A tryptophan in a loop, flanked by a tyrosine and a proline, is the most distinctive residue of this site on a bacterial glyoxalase. The binder is an antibody Fv. Every structure and binding outcome here is a prediction, unsupported by any affinity measurement.

Target: MTEKKRPSKSHVAFEAKNKKQVDAWYKAALKAGAKDNGGPGYRTEYWPGYYAAFVYDPDGHNIEVVWWDYSKVAKKRK

Starting antibody: VH: EVKLEESGGGLVQPGGSLKLSCAASGFTYSNAFMSWVRQTPDKRLELVAATNDELGAEYYPDSVKGRFTISRDRAKNTLYLQMSSLKSEDTAMYYCTRRLVVKGDGIEYWGQGTLVTVSA VL: DIVMTQSQKFMSTSVGDRVTVTCKASQNVDNSVAWYQQKPGQSPKGLIYSATNRLSGVPDRFIGSGSGTDFTLTISNVQSGDLAEYFCQQYDYFPLTFGAGTKLELK

Modelled complex:
């Protein structure tokens, strides 16, 4: 358990237009030699509708692409 | 050790306002799903506000939308719930929660709760 | 809104028994289901996330299973400290919704 400290930062996140872009990006990144850090899928523990994939770049930075499935989320601000 | 402590509850008349606080100690990470969940006298649980600080997102169910606002003060490590236009059906124990789930490791914290009673 | 139905409001058991608490979602929520335990006078405590994964510090005798619409929490070798109310919750859609609870009692 790492309650006192966990890696939480030092990553780059890009927003995708759809689910297919997340899937395609992940496949291409692995083919180009990136290390797997989590395949495409919903991360509902973060937020309903959060669809993302993660890799480590050659320097070990966490790189992420996310698509927001708004059909699962009513994001309303007053 | 992470602890969450709610405060700010009390007795208030319909139409009134309260601001609840949830102070966290021992917490050192910002990537948390954070929420306010209430438990009504019949023991039913209902989410009333959620945020994920890193994502810049907030959610409110229709029952409180426009009346409740979640916010935080990062310097004080404190989560807030501003409540206005309170109704009798808002009477409940209010809990703050934080969830950290990373690669199969899951930690979830709930405070002890603060009671809000809305009565004429 | 997704309704989470716990059809048993009460369940009677004895120390050492095996009990199964059920929860049905009104639509497919994949594996995005959590289980909570609440003892009298205490706040809820998380037990299970993603339908089957125990949170840190939760004993192995708490076993979550299911996907889609049908979910269970099985408690093997019930201890006296397990006599509590249990709630399921889906988090696939907002609003997050909870079951009405199942209270585990001694026979």

H: and L: mark the heavy and light chains, each numbered sequentially, and unprefixed residues belong to the target. Each variant is built on and compared with the current lead, initially the starting antibody.

What follows from changing H:glutamate 54 to tyrosine and L:aspartate 92 to glutamine? H:Glu54 grazes His11, while L:Asp92 forms a salt bridge with Lys72. The variant is predicted to bind worse, and its placement is uncertain. Glutamine lacks the charge that complements Lys72, a plausible cost, though the tyrosine may contribute.

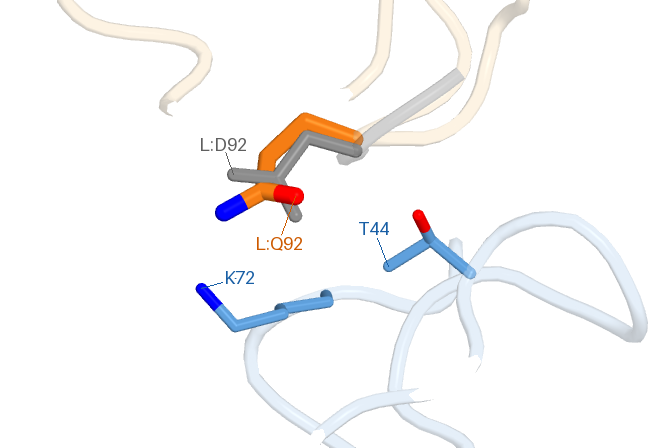
L:Aspartate 92 to glutamine with Thr44 and Lys72, showing the old side chain in gray, the new in orange and target residues in blue. These views use one predicted model apiece and draw its polar contacts as dashes; some don't hold up in repeat predictions, and the text doesn't count them.

How does the antibody fare with H:tyrosine 29 to threonine and H:tyrosine 59 to isoleucine? H:Tyr29 has no stable target contact, whereas H:Tyr59 lies against Trp47 and Ala74. Predicted affinity falls sharply. No reliable pose emerges, but isoleucine may be a poor replacement for a flat ring beside Trp47.

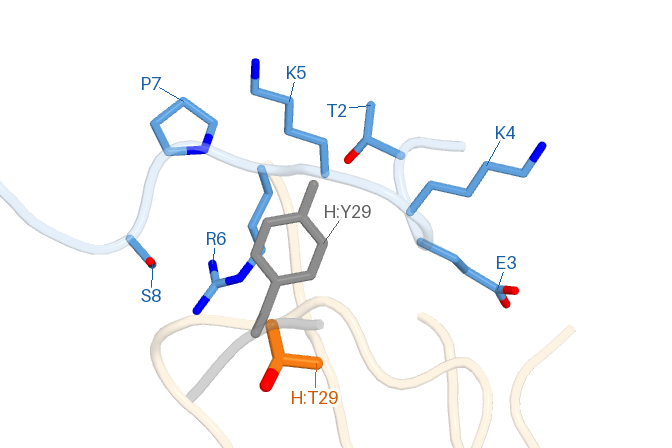
H:Tyrosine 29 to threonine, overlaid on the earlier pose, with target residues Thr2 through Ser8.

Suppose H:tyrosine 59 to isoleucine comes instead with H:tyrosine 29 to arginine and L:aspartate 92 to glycine? The old residues supply Trp47 and Ala74 packing, no lasting contact, and the Lys72 salt bridge, respectively. This is expected to reduce affinity greatly, leaving the pose unresolved. Removing both an aromatic contact and a charge pair is a likely explanation.

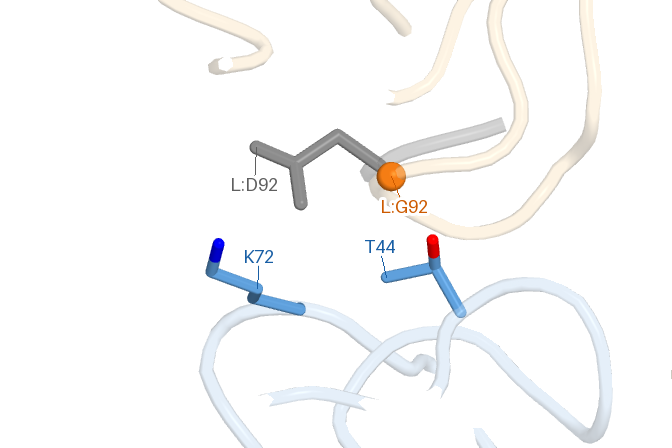
L:Aspartate 92 to glycine, overlaid on the earlier pose, with Thr44 and Lys72.

What about L:serine 32 to arginine with L:tyrosine 93 to proline? The serine hydrogen-bonds to Thr44, and the tyrosine rests against Lys72. The pair is predicted to destabilize the complex severely. Without a dependable structure the cause is conjecture: arginine may crowd Thr44, and proline may distort CDR-L3.

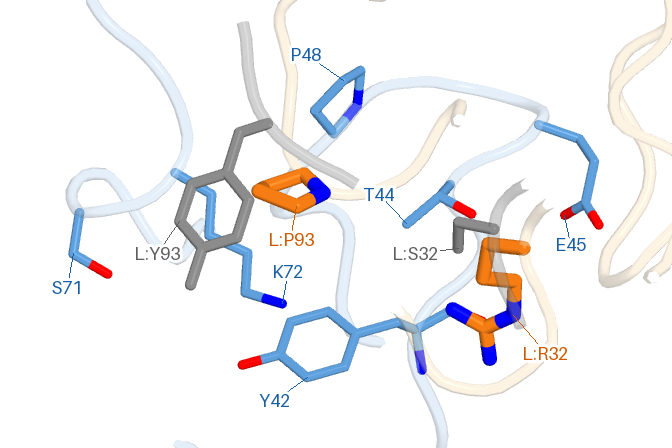
L:Serine 32 to arginine and L:tyrosine 93 to proline, overlaid on the earlier pose, with Thr44, Glu45 and Lys72.

Where do H:tyrosine 29 to tryptophan and H:asparagine 52 to isoleucine lead? H:Tyr29 is outside the interface, while H:Asn52 hydrogen-bonds to the Tyr46 backbone and touches Trp47. The variant is predicted to bind much worse and has no trustworthy pose. Isoleucine's side chain cannot hydrogen-bond, so it may leave that backbone without a partner.

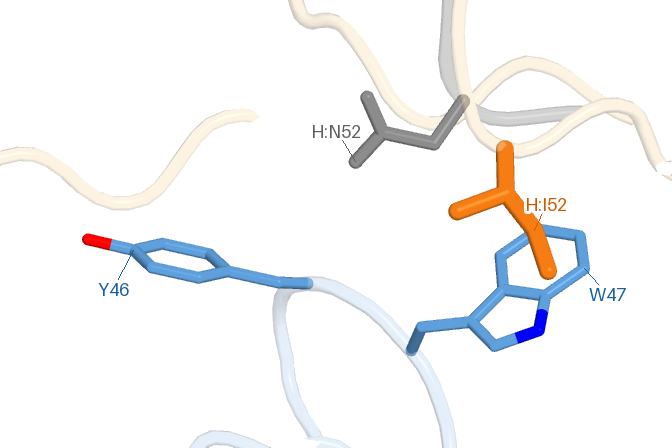
H:Asparagine 52 to isoleucine, overlaid on the earlier pose, with Tyr46 and Trp47.

What is the effect of H:tyrosine 29 to glycine plus H:alanine 50 to threonine? Only the alanine is in steady contact, with Trp47. Together they are predicted to be harmful, and the binding geometry is unclear. Branched threonine may not fit beside the tryptophan, or glycine may loosen CDR-H1.

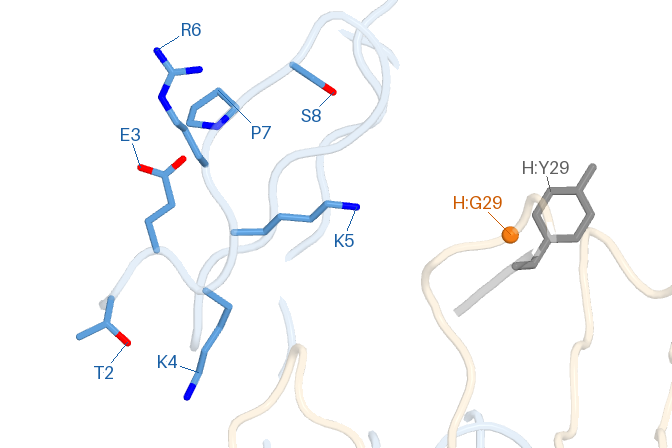
H:Tyrosine 29 to glycine, with target residues Thr2 through Ser8.

How do H:phenylalanine 33 to leucine and H:glutamate 58 to glycine play out? The phenylalanine packs against Trp47, which the glutamate only brushes. Predicted affinity drops steeply. There is no credible pose to separate the substitutions, although glycine could make CDR-H2 too flexible.

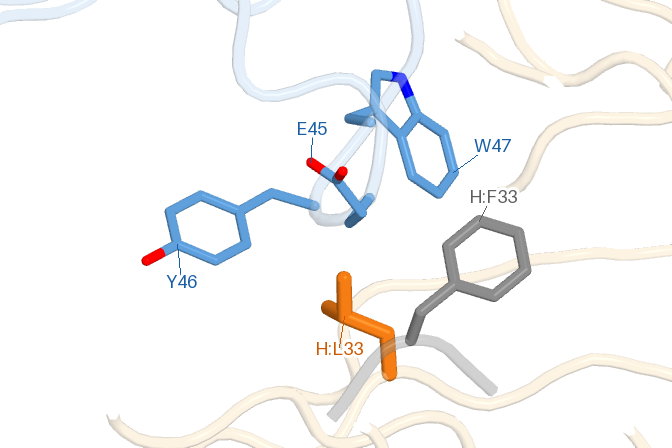
H:Phenylalanine 33 to leucine, overlaid on the earlier pose, with Glu45, Tyr46 and Trp47.

What happens on combining H:tyrosine 29 to glutamine, H:glutamate 54 to tryptophan and L:aspartate 92 to glutamine? H:Tyr29 has no regular partner, H:Glu54 skims His11, and L:Asp92 pairs with Lys72. The combination is predicted to be very harmful, with no settled placement. Again a lost charge pair coincides with a large ring at H:54, so either could be responsible.

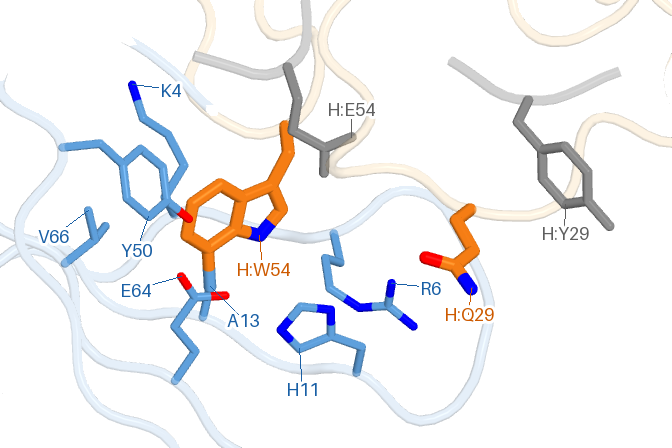
H:Glutamate 54 to tryptophan and H:tyrosine 29 to glutamine, with Lys4, Arg6, His11 and Tyr50.

And if the substitutions are H:asparagine 52 to valine and H:valine 101 to phenylalanine? The asparagine engages the Tyr46 backbone and Trp47, and the valine leans on Glu45. A large loss of affinity is expected, and the pose is indeterminate. A second nonpolar replacement at H:52 suggests that its hydrogen bond matters, though phenylalanine may also be too bulky.

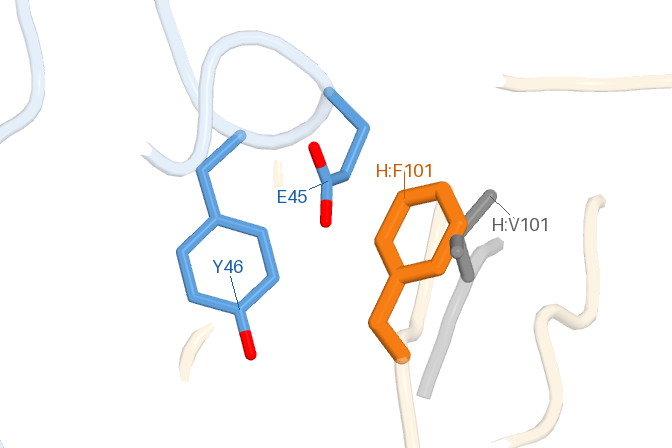
H:Valine 101 to phenylalanine, with Glu45 and Tyr46.

What comes of H:leucine 55 to phenylalanine with L:serine 32 to asparagine? The leucine nestles among Trp47, Tyr50 and Trp68, and the serine hydrogen-bonds to Thr44. This variant is predicted to bind worse. In a shifted pose, phenylalanine keeps Trp68 but trades the other rings for Ala13 and Val66. Asparagine touches Thr44 without the hydrogen bond, while L:Ser50 loses its bond to Glu45 and L:Asp92 its packing against Lys72. The larger side chains may push the antibody out of register.

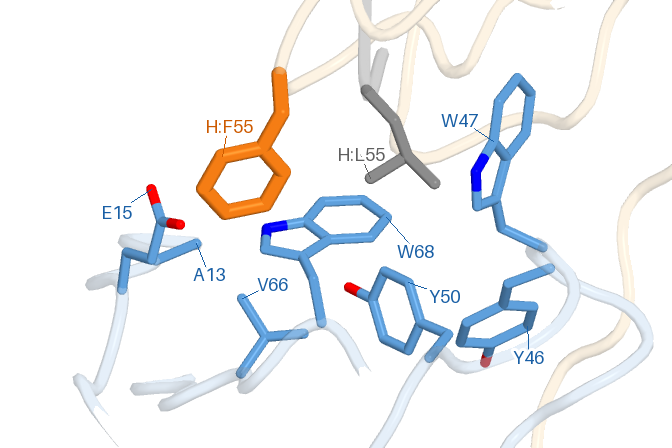
H:Leucine 55 to phenylalanine, with Ala13, Trp47, Tyr50, Val66 and Trp68.

How does H:tyrosine 29 to tryptophan do alongside H:glutamate 54 to aspartate? Their only contact is the glutamate's slight one with His11. The pair is predicted to be harmless, with no clear gain, and the lead stays. Neither new residue holds onto the target. Tolerance of this tryptophan points to H:isoleucine 52 as the problem in their earlier pairing.

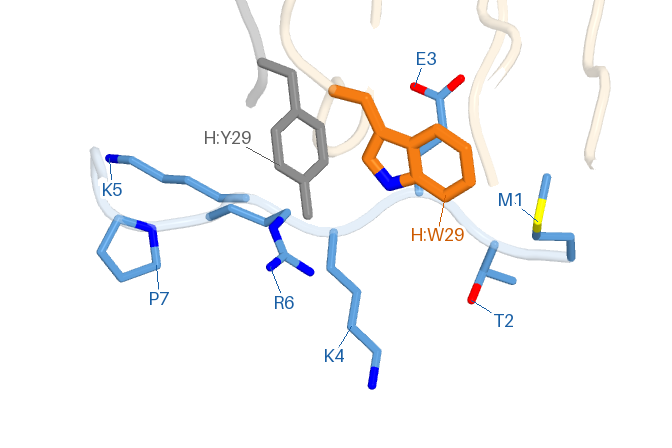
H:Tyrosine 29 to tryptophan, with target residues Met1 through Pro7.

What results from H:glycine 56 to leucine and L:aspartate 30 to leucine? The glycine backbone hydrogen-bonds to Arg77, and the aspartate just reaches Lys72. Predicted affinity is essentially unchanged, so neither is kept. H:Leu56 makes no lasting contact, and L:Leu30 only grazes Tyr42 and Lys72. The Arg77 bond appears dispensable.

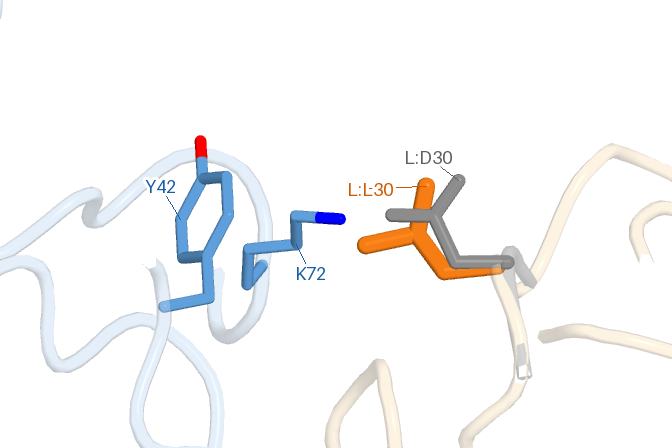
L:Aspartate 30 to leucine, with the old binder overlaid on the new pose, beside Tyr42 and Lys72.

What of H:phenylalanine 33 to leucine, H:alanine 57 to arginine and L:phenylalanine 94 to leucine together? All three old residues touch Trp47, and L:Phe94 also meets Pro48 and Val73 and forms a backbone hydrogen bond with Lys72. The variant is predicted to bind better and becomes the current lead.

The pose shifts, yet all three retain Trp47. H:Leu33 adds a backbone bond to Glu45, H:Arg57 reaches Trp68, and L:Leu94 keeps the old contacts while adding a backbone bond to Ala74. Elsewhere, H:Leu55 gains Tyr46, H:Tyr59 gains Val73 and H:Arg99 gains Glu45, while L:Ser32 and L:Ser50 lose their hydrogen bonds. The leucines may let the backbones approach more closely, but no substitution can be credited alone. Evidently H:Leu33, earlier paired with H:Gly58, is acceptable in this setting.

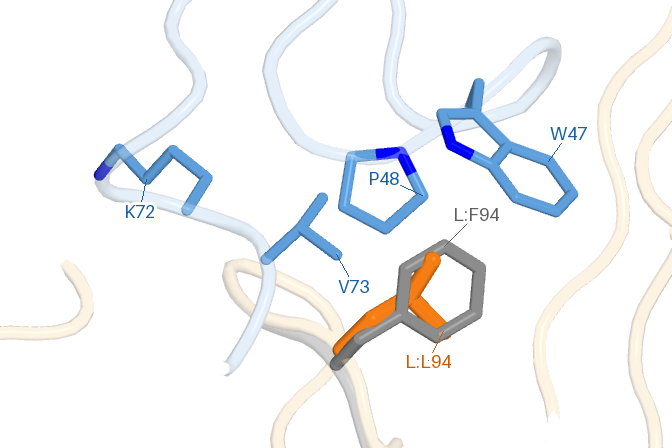
L:Phenylalanine 94 to leucine, with Trp47, Pro48, Lys72 and Val73.

How does this lead respond to H:glutamate 58 to tryptophan and H:aspartate 105 to asparagine? The glutamate brushes Trp47, and the aspartate has no steady partner. The pair is expected to enhance affinity, and both are carried forward. H:Trp58 remains marginal to the interface, H:Asn105 makes a backbone-to-backbone hydrogen bond with Glu45, and H:Lys65 picks up Lys76. Removing negative charge near Glu45 may ease the approach of CDR-H3.

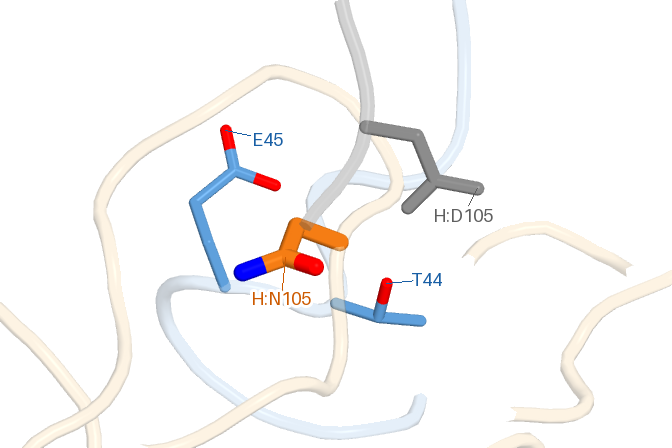
H:Aspartate 105 to asparagine, with Thr44 and Glu45.

What do H:leucine 55 to methionine, H:arginine 57 to tyrosine and H:lysine 103 to glycine bring? The leucine contacts Tyr46, Tyr50 and Trp68. The arginine lies against Trp47 and Trp68 and by now hydrogen-bonds to Tyr70, while the lysine grazes Glu45. These are predicted to destabilize the complex greatly. Methionine loses Trp68, tyrosine keeps both tryptophans but not the Tyr70 bond, and glycine contacts nothing consistently. Weaker packing, the missing bond and less positive charge near Glu45 could each contribute.

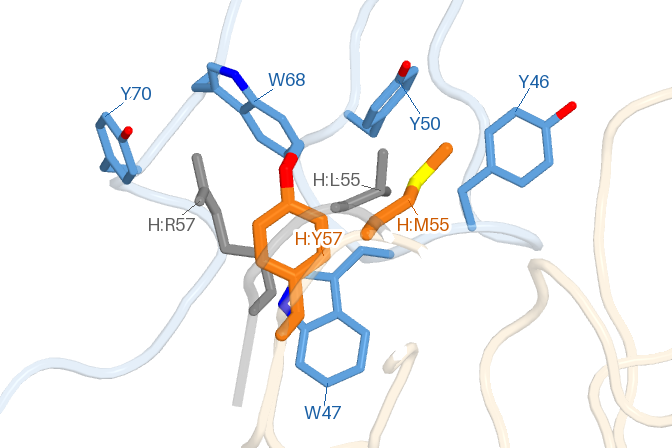
H:Leucine 55 to methionine and H:arginine 57 to tyrosine, with Tyr46, Trp47, Tyr50, Trp68 and Tyr70.

What is the outcome of H:asparagine 52 to aspartate, L:serine 56 to tryptophan and L:tyrosine 93 to asparagine? H:Asn52 meets the Tyr46 backbone and Trp47, L:Ser56 has no stable contact, and L:Tyr93 lies along Lys72. Predicted affinity falls heavily, and no convincing pose is found. Aspartate resembles asparagine in shape but is charged and lacks its side-chain hydrogen-bond donor. Losing the ring beside Lys72 may add to the cost.

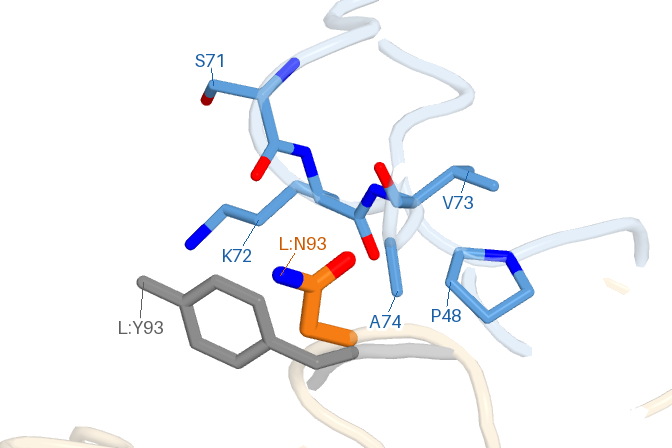
L:Tyrosine 93 to asparagine, overlaid on the earlier pose, with Pro48, Lys72 and Val73.

What happens with H:glycine 106 to isoleucine and L:leucine 55 to alanine? Neither old residue holds a target contact. The substitutions are predicted to be helpful, giving a new lead. H:Ile106 packs against Glu45, while L:Ala55 stays off the target. As the pose shifts, H:Asn31 gains Tyr46 and L:Ser32 regains its Thr44 bond, but H:Leu33 loses its Glu45 backbone bond and H:Leu55 leaves Tyr46. Isoleucine plausibly fills space along the glutamate's carbon chain, though the alanine's share is unknown.

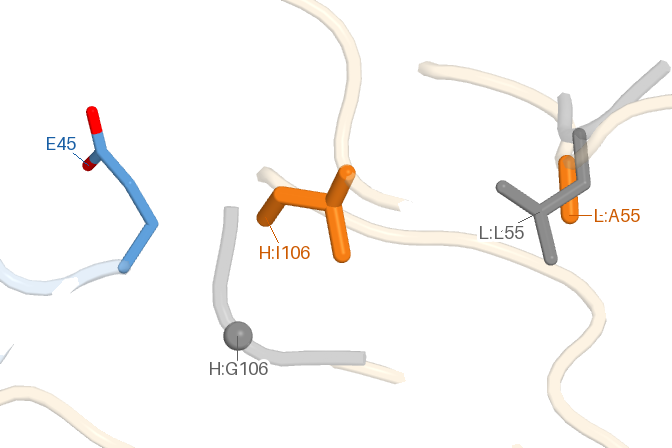
H:Glycine 106 to isoleucine and L:leucine 55 to alanine, with the old binder overlaid on the new pose, beside Glu45.

This lead is the best design overall, predicted to bind far better than the start, with a confidently modelled interface. It carries H:Leu33, H:Arg57, H:Trp58, H:Asn105, H:Ile106, L:Ala55 and L:Leu94.

Final antibody: VH: EVKLEESGGGLVQPGGSLKLSCAASGFTYSNALMSWVRQTPDKRLELVAATNDELGRWYYPDSVKGRFTISRDRAKNTLYLQMSSLKSEDTAMYYCTRRLVVKGNIIEYWGQGTLVTVSA VL: DIVMTQSQKFMSTSVGDRVTVTCKASQNVDNSVAWYQQKPGQSPKGLIYSATNRASGVPDRFIGSGSGTDFTLTISNVQSGDLAEYFCQQYDYLPLTFGAGTKLELK

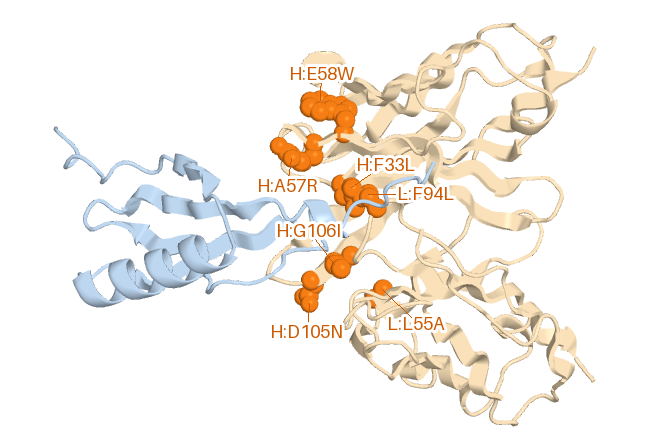
The final complex, with the target pale blue, the binder pale orange and side chains that differ from the start as orange spheres.

The predictions favor a binder that encloses Trp47, using leucines at H:33 and L:94, small alanine at H:50 and tyrosine at H:59. They favor asparagine at H:52 for the Tyr46 backbone, leucine at H:55 against Tyr50 and Trp68, and long, polar arginine at H:57 to span the tryptophans and reach Tyr70. Glu45 is best accommodated by H:Arg99, H:Val101, H:Ile106 and L:Tyr91, with a neutral residue at H:105. Thr44 suits a small hydroxyl at L:32, and Lys72 an acid at L:92, a ring at L:93 and backbone pairing with L:94.

Because substitutions always come in groups, these preferences are inferences. The predictions argue against replacing H:Asn52, trading the rings at H:59 and L:93 for nonaromatic residues, neutralizing L:Asp92, or enlarging the side chains at H:50, H:55 and L:32.